The target was a DUF523 domain-containing protein from Campylobacterota, and the sequence used may represent a single domain of it.

Target sequence: MSKKVKVAVSACLLGQNCRYDGSNKKDESLQSVLKGCDEVIAFCPEDAILGTPRETIDIVNGRAIGNESGEDYTEWIEKYASDLCQKHPDIDMFVVKSKSPSCALSSAKHFDEEKNLIKKGEGIFTKTVQKIKPNTTIFEREGK

Its site combined strands, a flanking helix and nearby loops, and presented both nonpolar and charged side chains. The binder was a helical miniprotein of 81 residues.

Starting binder sequence: MTLEERYRELARRYPLAAVVLGMMMTSRSPAEIRRLAAEIRAEGSPEERSRIGREGQGVSGLPDDQFAEVLDLFVDFAEAQ

Predicted complex (target, then binder):
């Protein structure tokens, strides 16, 4: 009896119009790979928390800050990630959107309080997932 | 066994490994895969092998020797294209 494969994928990579401006980044090459999966879970922390369309956010001193409102969304994004992992404890793999301040694995920009870029790294969602599921496979994709 | 038969057997026995292999094939060139395989085979710290495993050894749960076999299959399959 083969093990079922459950994958969580950034919704915009699946073609959902959930980027900040209502666009998507559908990754056409993912479709054939995902056909081999038993369950595909779409997620988008920023759409769930801020809606679509929405203000952009930046990571400033490790905090997700809205560029128009100044609101700190960090704990909301962390809670979204923990809720997802709790609801789906058996996720085998994540496919996350690159450059996203919530989803990115290695390409999210991190700024100091003067808005100087200090590094690229994880988005808040992905950092939280790695704390909860330190051995889970994560692929980063740009999409279209 | 043919390459296709080996791939199908991998997918049957280790379905997550087959999905990860598919992901690698969509995003990396054969040369990049060979470089990764060479890095895994080279003696390195357990931390370095674990880091490499997260990106390419997303077939986690396989012993190290089986992971190398999966990479060999992927390289062979990519070269046959």
């Amino acid at each position: 009896m083969s093990k079922k494969v459950k994958v969580a994928v950034s919704a915009c990579l699946l073609g959902q119009n959930c980027r900040y401006d209502g666009s998507n980044k559908k990754d056409e090459s993912l479709q054939s790979v995902l056909k081999g999966c038993d369950e595909v879970i779409a997620f988008c922390p920023e759409d769930a928390i801020l809606g679509t369309p929405r203000e952009t956010i930046d990571i400033v001193n490790g905090r997700a800050i809205g560029n128009e409102s100044g609101e700190d969304y960090t704990e909301w994004i962390e809670k979204y990630a923990s809720d997802l992992c709790q609801k789906h404890p058996d996720i085998d793999m994540f496919v996350v959107k690159s450059k996203s301040p919530s989803c990115a694995l290695s390409s999210a920009k991190h700024f100091d309080e003067e808005k100087n870029l200090i590094k690229k790294g994880e988005g808040i969602f992905t950092k939280t997932v790695q704390k909860i599921k330190p051995n889970t496979t994560i692929f980063e994709r740009e999409g279209k | 066994m043919t390459l296709e038969e080996r791939y199908r057997e991998l997918a049957r026995r280790y379905p997550l490994a087959a999905v990860v292999l598919g992901m690698m094939m969509t995003s990396r060139s054969p040369a990049e895969i060979r470089r990764l395989a060479a890095e895994i085979r080279a003696e390195g710290s357990p931390e370095e092998r674990s880091r490499i495993g997260r990106e390419g050894q997303g077939v986690s749960g396989l012993p190290d020797d089986q992971f190398a076999e999966v990479l060999d299959l992927f390289v062979d399959f990519a070269e046959a294209q």

All structures were computed, and every stated effect on binding reflects a prediction model's assessment of the interface rather than a measurement. In the starting complex, the binder's second helix lay against target residues including Val5, Leu30, Val33, Met93, Phe139 and Arg141. Each variant was made by mutating the current lead, the best binder up to that point.

## Variant 1: positions 23 and 24

Methionine 23 was changed to lysine and methionine 24 to leucine, both in the second helix. Met23 had rested against the target's Leu30, Val33, Met93, Val95, Phe139 and Arg141, and Met24 against Phe139. The pair was predicted to diminish binding severely and was discarded. The binder could no longer be placed with confidence. A charge in so nonpolar a patch was a likely cause, although the two mutations were not separated.

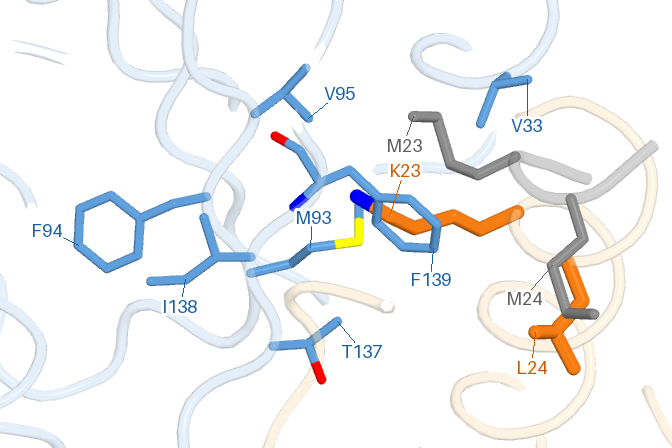
Methionine 23 to lysine and methionine 24 to leucine, overlaid on the earlier pose, with old side chains gray, new ones orange and target residues, including Val33, Met93 and Phe139, blue. Each close-up shows one of several predicted models, with close polar atoms joined by dashes; only those that persist from model to model count as bonds in the text.

## Variant 2: position 60

Serine 60, a loop residue with no consistent target contact, was mutated to valine. Computed binding went up sharply, and this variant became the current lead. The binder shifted, bringing Val60 against the target's Asn135 and Thr136. Its Ser27 and the backbone of its Thr26 gained hydrogen bonds to target Arg141, while its Pro15 drew away from target Lys3 and Val5. A nonpolar side chain probably gave the loop a foothold separate from that of the helix.

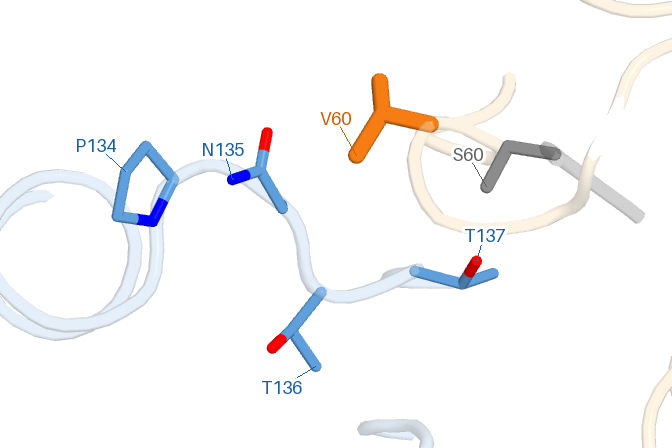
Serine 60 to valine beside target Pro134, Asn135, Thr136 and Thr137, with the old binder overlaid on the new pose.

## Variant 3: positions 24 and 26

This variant combined methionine 24 to tyrosine with threonine 26 to tryptophan. Met24 had touched target Phe139, while Thr26 had met target Ser29 and Val33 and hydrogen-bonded to Arg141. The modelled interface deteriorated greatly, and the lead was unchanged. No reliable arrangement emerged. The larger rings may have crowded the helix off the target, and tryptophan also lacks the hydroxyl that threonine offered the arginine.

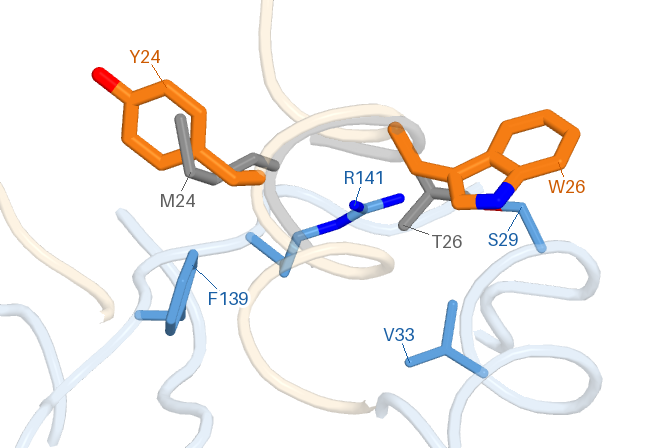
Threonine 26 to tryptophan and methionine 24 to tyrosine, with target Ser29, Val33, Phe139 and Arg141.

## Variant 4: positions 15 and 57

Proline 15 was changed to aspartate in the second helix, and glutamine 57 to alanine in the fourth. Pro15 had grazed target Lys3 and Val5, and Gln57 had leaned on target Phe139. The combination was predicted to be beneficial, and both mutations were carried forward.

Asp15 lay against target Val5, whereas Ala57 only brushed Phe139 and Glu140. The binder's Gly58 gained a backbone hydrogen bond with target Glu140, and its Leu16 reached Met93. Target Arg141 exchanged its bond with binder Ser27 for one with the Met23 backbone. A smaller residue at 57 may have let the loop settle closer, but neither mutation could be credited alone.

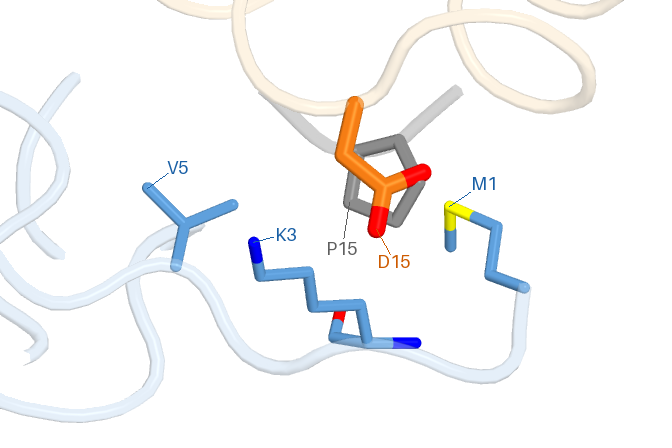
Proline 15 to aspartate, with target Met1, Lys3 and Val5.

## Variant 5: position 19

Valine 19, which sat in the second helix against target Cys37 and Met93, was mutated to threonine. The variant was predicted to bind far worse and was dropped. Its position on the target became uncertain. Threonine has nearly the shape of valine, so the likely cost was burying a hydroxyl where a methyl group had been.

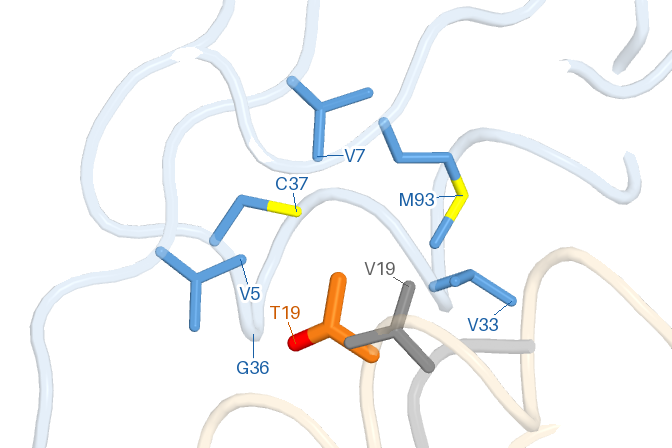
Valine 19 to threonine among target residues including Val5, Val33, Cys37 and Met93.

## Variant 6: position 60

Valine 60 was changed to glycine. In the current lead, this valine contacted target Leu105 and Ile138 and shared a backbone hydrogen bond with the latter. Computed binding went down steeply, so valine stayed. Glycine preserved the hydrogen bond but lost the packing, which suggested that backbone pairing needed the support of a nonpolar side chain. Added loop flexibility may also have contributed.

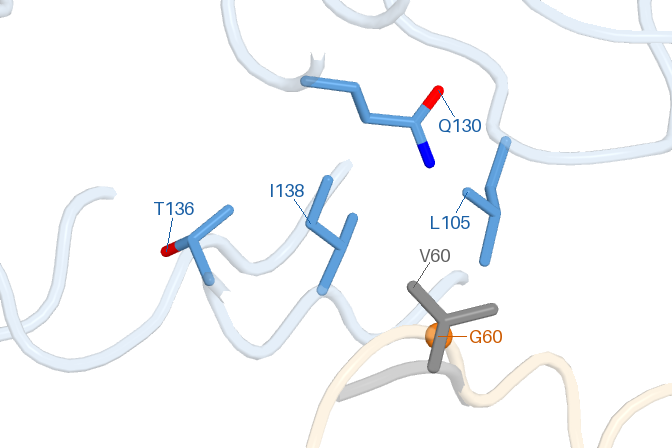
Valine 60 to glycine, with target Leu105, Gln130, Thr136 and Ile138.

## Variant 7: positions 50 and 66

Serine 50 was mutated to leucine in the fourth helix, and glutamine 66 to glutamate in the fifth. Neither had made a lasting contact with the target. Together the mutations were predicted to boost binding, and both entered the lead. The new side chains also stayed clear of the target, and the backbone of binder Leu62 lost a hydrogen bond to target Thr137. The contacts did not explain the gain.

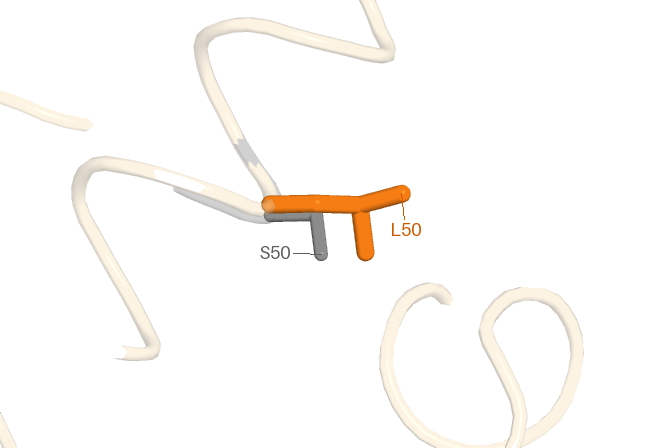
Serine 50 to leucine, with no target residue near enough to be drawn.

## Variant 8: positions 23 and 60

Methionine 23 to isoleucine was paired with valine 60 to methionine. Met23 had spanned the target patch from Leu30 and Val33 to Val95 and Phe139, and Val60 had rested on Leu105 and Ile138. The pair was predicted to be deleterious and was not kept. Ile23 retained target Leu30, Met93 and Phe139 but lost its packing with Val33, Val95 and Arg141, while Met60 lost its packing with Ile138. Both kept their backbone hydrogen bonds, so side-chain shape seemed to matter at one or both positions.

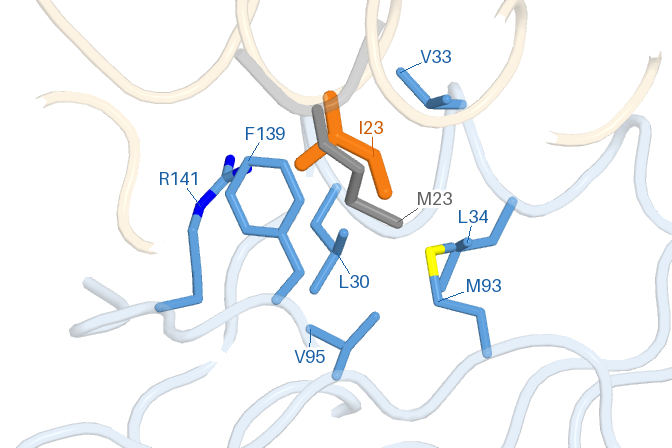
Methionine 23 to isoleucine, with target residues including Leu30, Val33, Met93, Val95 and Phe139.

## Variant 9: positions 15 and 62

Aspartate 15, which touched target Val5, was changed to threonine, and leucine 62, a loop residue skimming target Thr137, to isoleucine. The modelled interface deteriorated, and the lead stood. Thr15 still met Val5, and Ile62 had no regular partner. These small differences gave no clear reason for the decline.

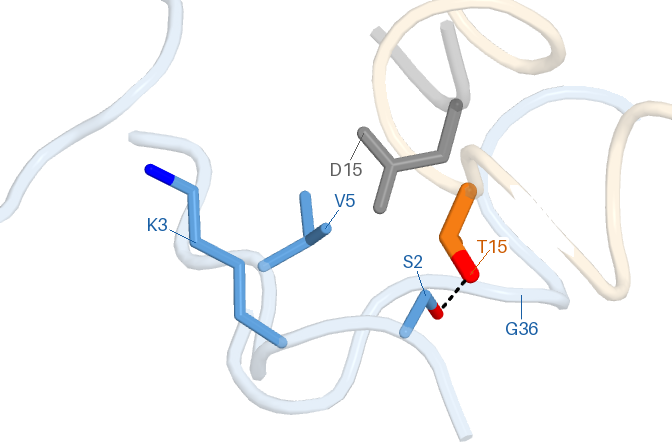
Aspartate 15 to threonine, with target Ser2, Lys3, Val5 and Gly36.

## Variant 10: position 61

Glycine 61, in marginal contact with target Asn135, Thr136 and Thr137, was mutated to asparagine. This was predicted to diminish binding, and glycine was retained. Asn61 hydrogen-bonded to target Thr137 and the Asp92 backbone, but the binder's Leu16 and Val20 lost target Met93, and its Ser27 lost Phe139. The new polar bonds apparently came at the expense of packing elsewhere.

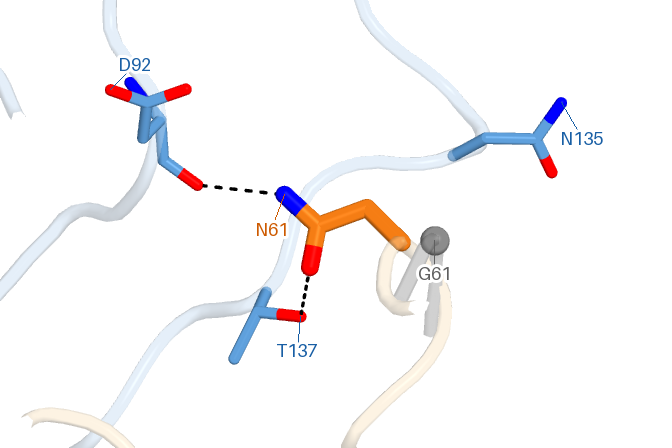
Glycine 61 to asparagine near target Asp92, Asn135 and Thr137, with the old binder overlaid on the new pose.

## Variant 11: position 22

Glycine 22, in the second helix and only just reaching target Val33, was changed to glutamate. The modelled interface improved, making this the current lead. Glu22 lay against Val33 and formed a salt bridge with target Lys3. The binder's Tyr7 and Ala18 also engaged that lysine, and its Asp15 bonded to the backbone of target Lys4, although some packing on target Asp92 and Met93 was lost. The charge pair probably organized this edge of the interface, and replacing glycine may have steadied the helix.

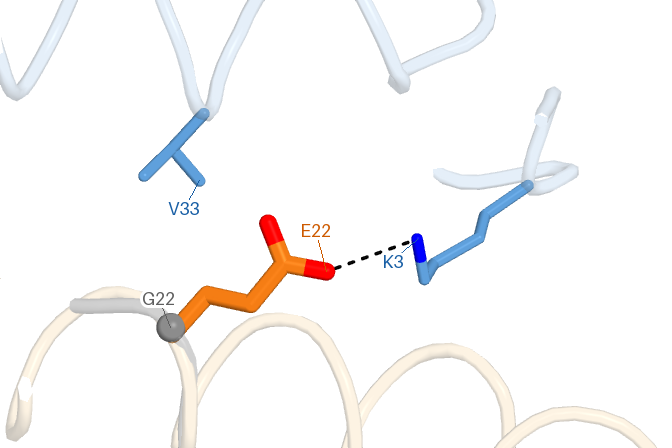
Glycine 22 to glutamate, with target Lys3 and Val33.

## Variant 12: position 15

Aspartate 15, now touching target Lys3 and bonded to the Lys4 backbone, was returned to proline. The mutation was predicted to be neutral, and the lead kept aspartate. Pro15 held the Lys3 contact without the hydrogen bond, while binder Val19 traded target Lys3 for Met93. That bond therefore appeared dispensable.

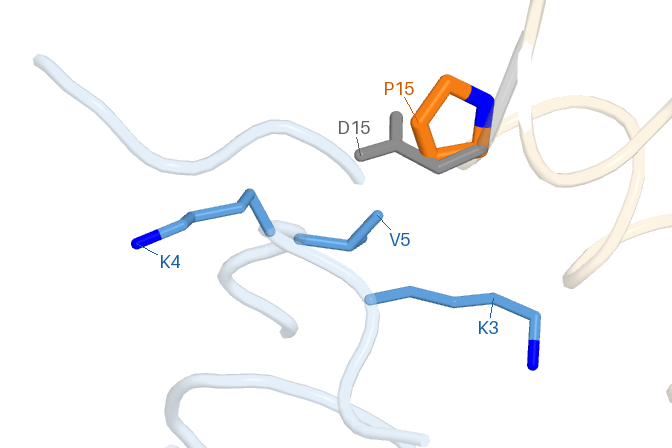
Aspartate 15 to proline, with target Lys3, Lys4 and Val5.

## Variant 13: position 57

Alanine 57, at the fringe of target Phe139 and Glu140, was mutated to isoleucine. Computed binding was essentially unchanged, and alanine remained. Ile57 reached Phe139, but binder Ser27 lost its packing with target Arg141, and binder Thr26 moved from Val33 to Ser29. Gains and losses may have cancelled.

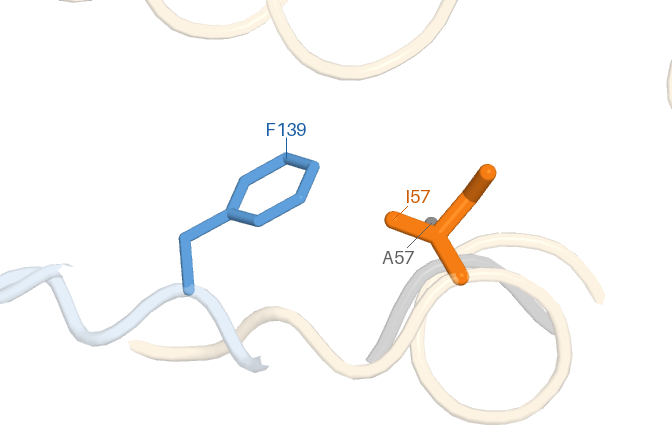
Alanine 57 to isoleucine beside target Phe139.

## Variant 14: position 60

Valine 60 to glycine was tried in the lead that now carried Leu50, Glu66 and Glu22. The valine still lay on target Leu105 and Ile138. The mutation was again predicted to be strongly deleterious and was rejected. Gly60 kept only the backbone bond to Ile138, and packing around target Met93 and Phe139 was redistributed. The intervening gains had apparently not made this side chain redundant.

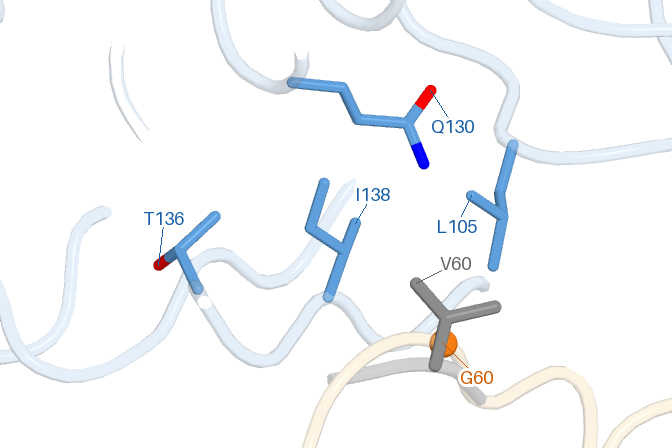
Valine 60 to glycine, shown with target Leu105, Gln130, Thr136 and Ile138.

## Variant 15: positions 23 and 60

Methionine 23 was changed to aspartate and valine 60 to isoleucine. Met23 had covered target Leu30, Val33, Met93, Val95 and Phe139, and Val60 had met Leu105 and Ile138. The variant was predicted to bind much worse, and neither mutation was adopted.

Asp23 formed a salt bridge with target Arg141 but kept only Phe139 of its nonpolar partners, and contacts around target Lys3 were rearranged. Ile60 preserved the valine's contacts and added target Gln130. The lost packing at position 23 was thus the likelier cause, though it was not tested alone.

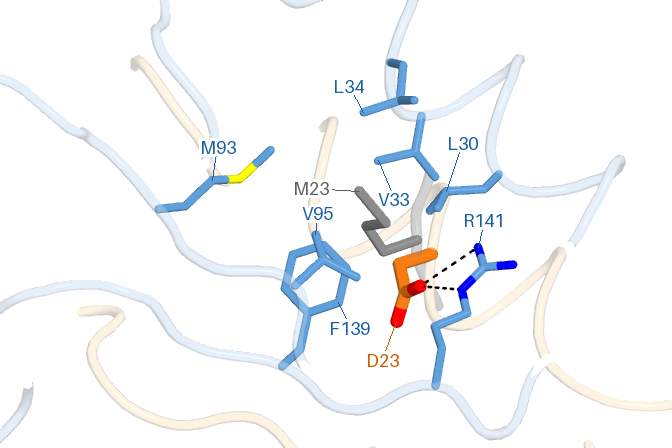
Methionine 23 to aspartate, with target residues including Leu30, Met93, Phe139 and Arg141.

## Variant 16: position 59

Valine 59, a loop residue resting on target Phe139, was mutated to tyrosine. Computed binding went down, leaving the lead as it was. Tyr59 lay instead against target Asn135 and Thr136 and hydrogen-bonded to the backbones of Pro134 and Ile138. The backbone bonds from binder Gly58 to target Glu140 and from binder Met23 to target Arg141 disappeared. Accommodating the ring probably pulled the loop out of alignment.

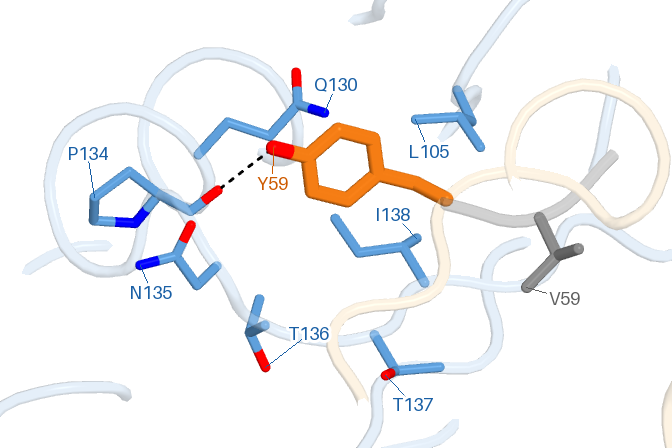
Valine 59 to tyrosine, with target residues including Pro134, Asn135, Thr136 and Ile138.

## Variant 17: position 58

Glycine 58, whose backbone paired with that of target Glu140, was changed to asparagine. The variant was predicted to bind about equally well and was not taken forward. Asn58 maintained the pairing and added a hydrogen bond to target Ser106, which may have done little more than replace bonds to water.

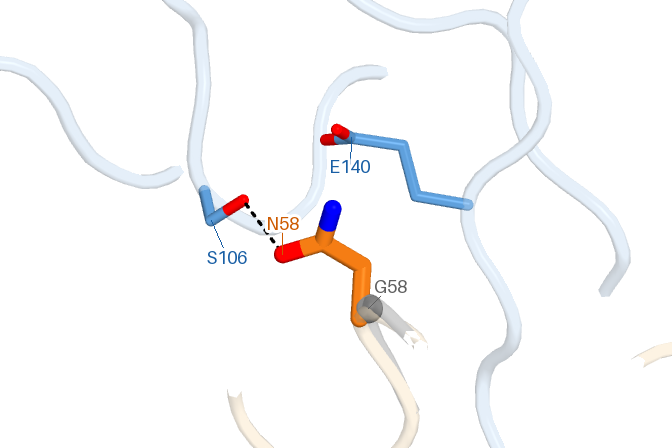
Glycine 58 to asparagine, with target Ser106 and Glu140.

## The resulting design

The best design was variant 11, which was predicted to bind far better than the starting binder and had a confidently modelled interface. It carried proline 15 to aspartate, glycine 22 to glutamate, serine 50 to leucine, glutamine 57 to alanine, serine 60 to valine and glutamine 66 to glutamate.

Final binder sequence: MTLEERYRELARRYDLAAVVLEMMMTSRSPAEIRRLAAEIRAEGSPEERLRIGREGAGVVGLPDDEFAEVLDLFVDFAEAQ

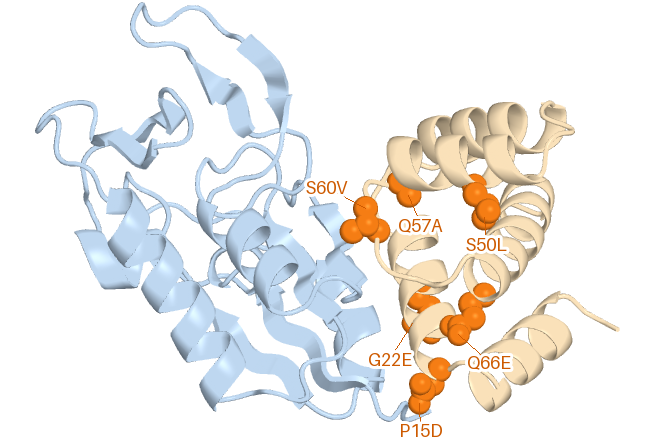
The whole final complex, with the target pale blue, the binder pale orange and the side chains that differ from the start as orange spheres.

The predictions favored a binder with two nonpolar anchors. On the helix, Val19 met target Val5 and Cys37, and the long, flexible Met23 reached across target Leu30, Val33, Met93, Val95 and Phe139. In the loop, the compact, branched Val60 sat on target Leu105 and Ile138, while the backbones of binder residues 58 and 60 paired with the target's strand. An acidic side chain at binder position 22, facing target Lys3, added to these anchors. Positions 15, 57 and 58 each tolerated an alternative.

The predictions disfavored a polar group at binder position 19, glycine or serine at 60, tyrosine at 59 and asparagine at 61. On the evidence of paired mutations, they also argued against charge or branching at 23 and large rings at 24 and 26. Overall, they favored adding hydrogen bonds and salt bridges only where the nonpolar anchors and backbone pairing stayed largely intact.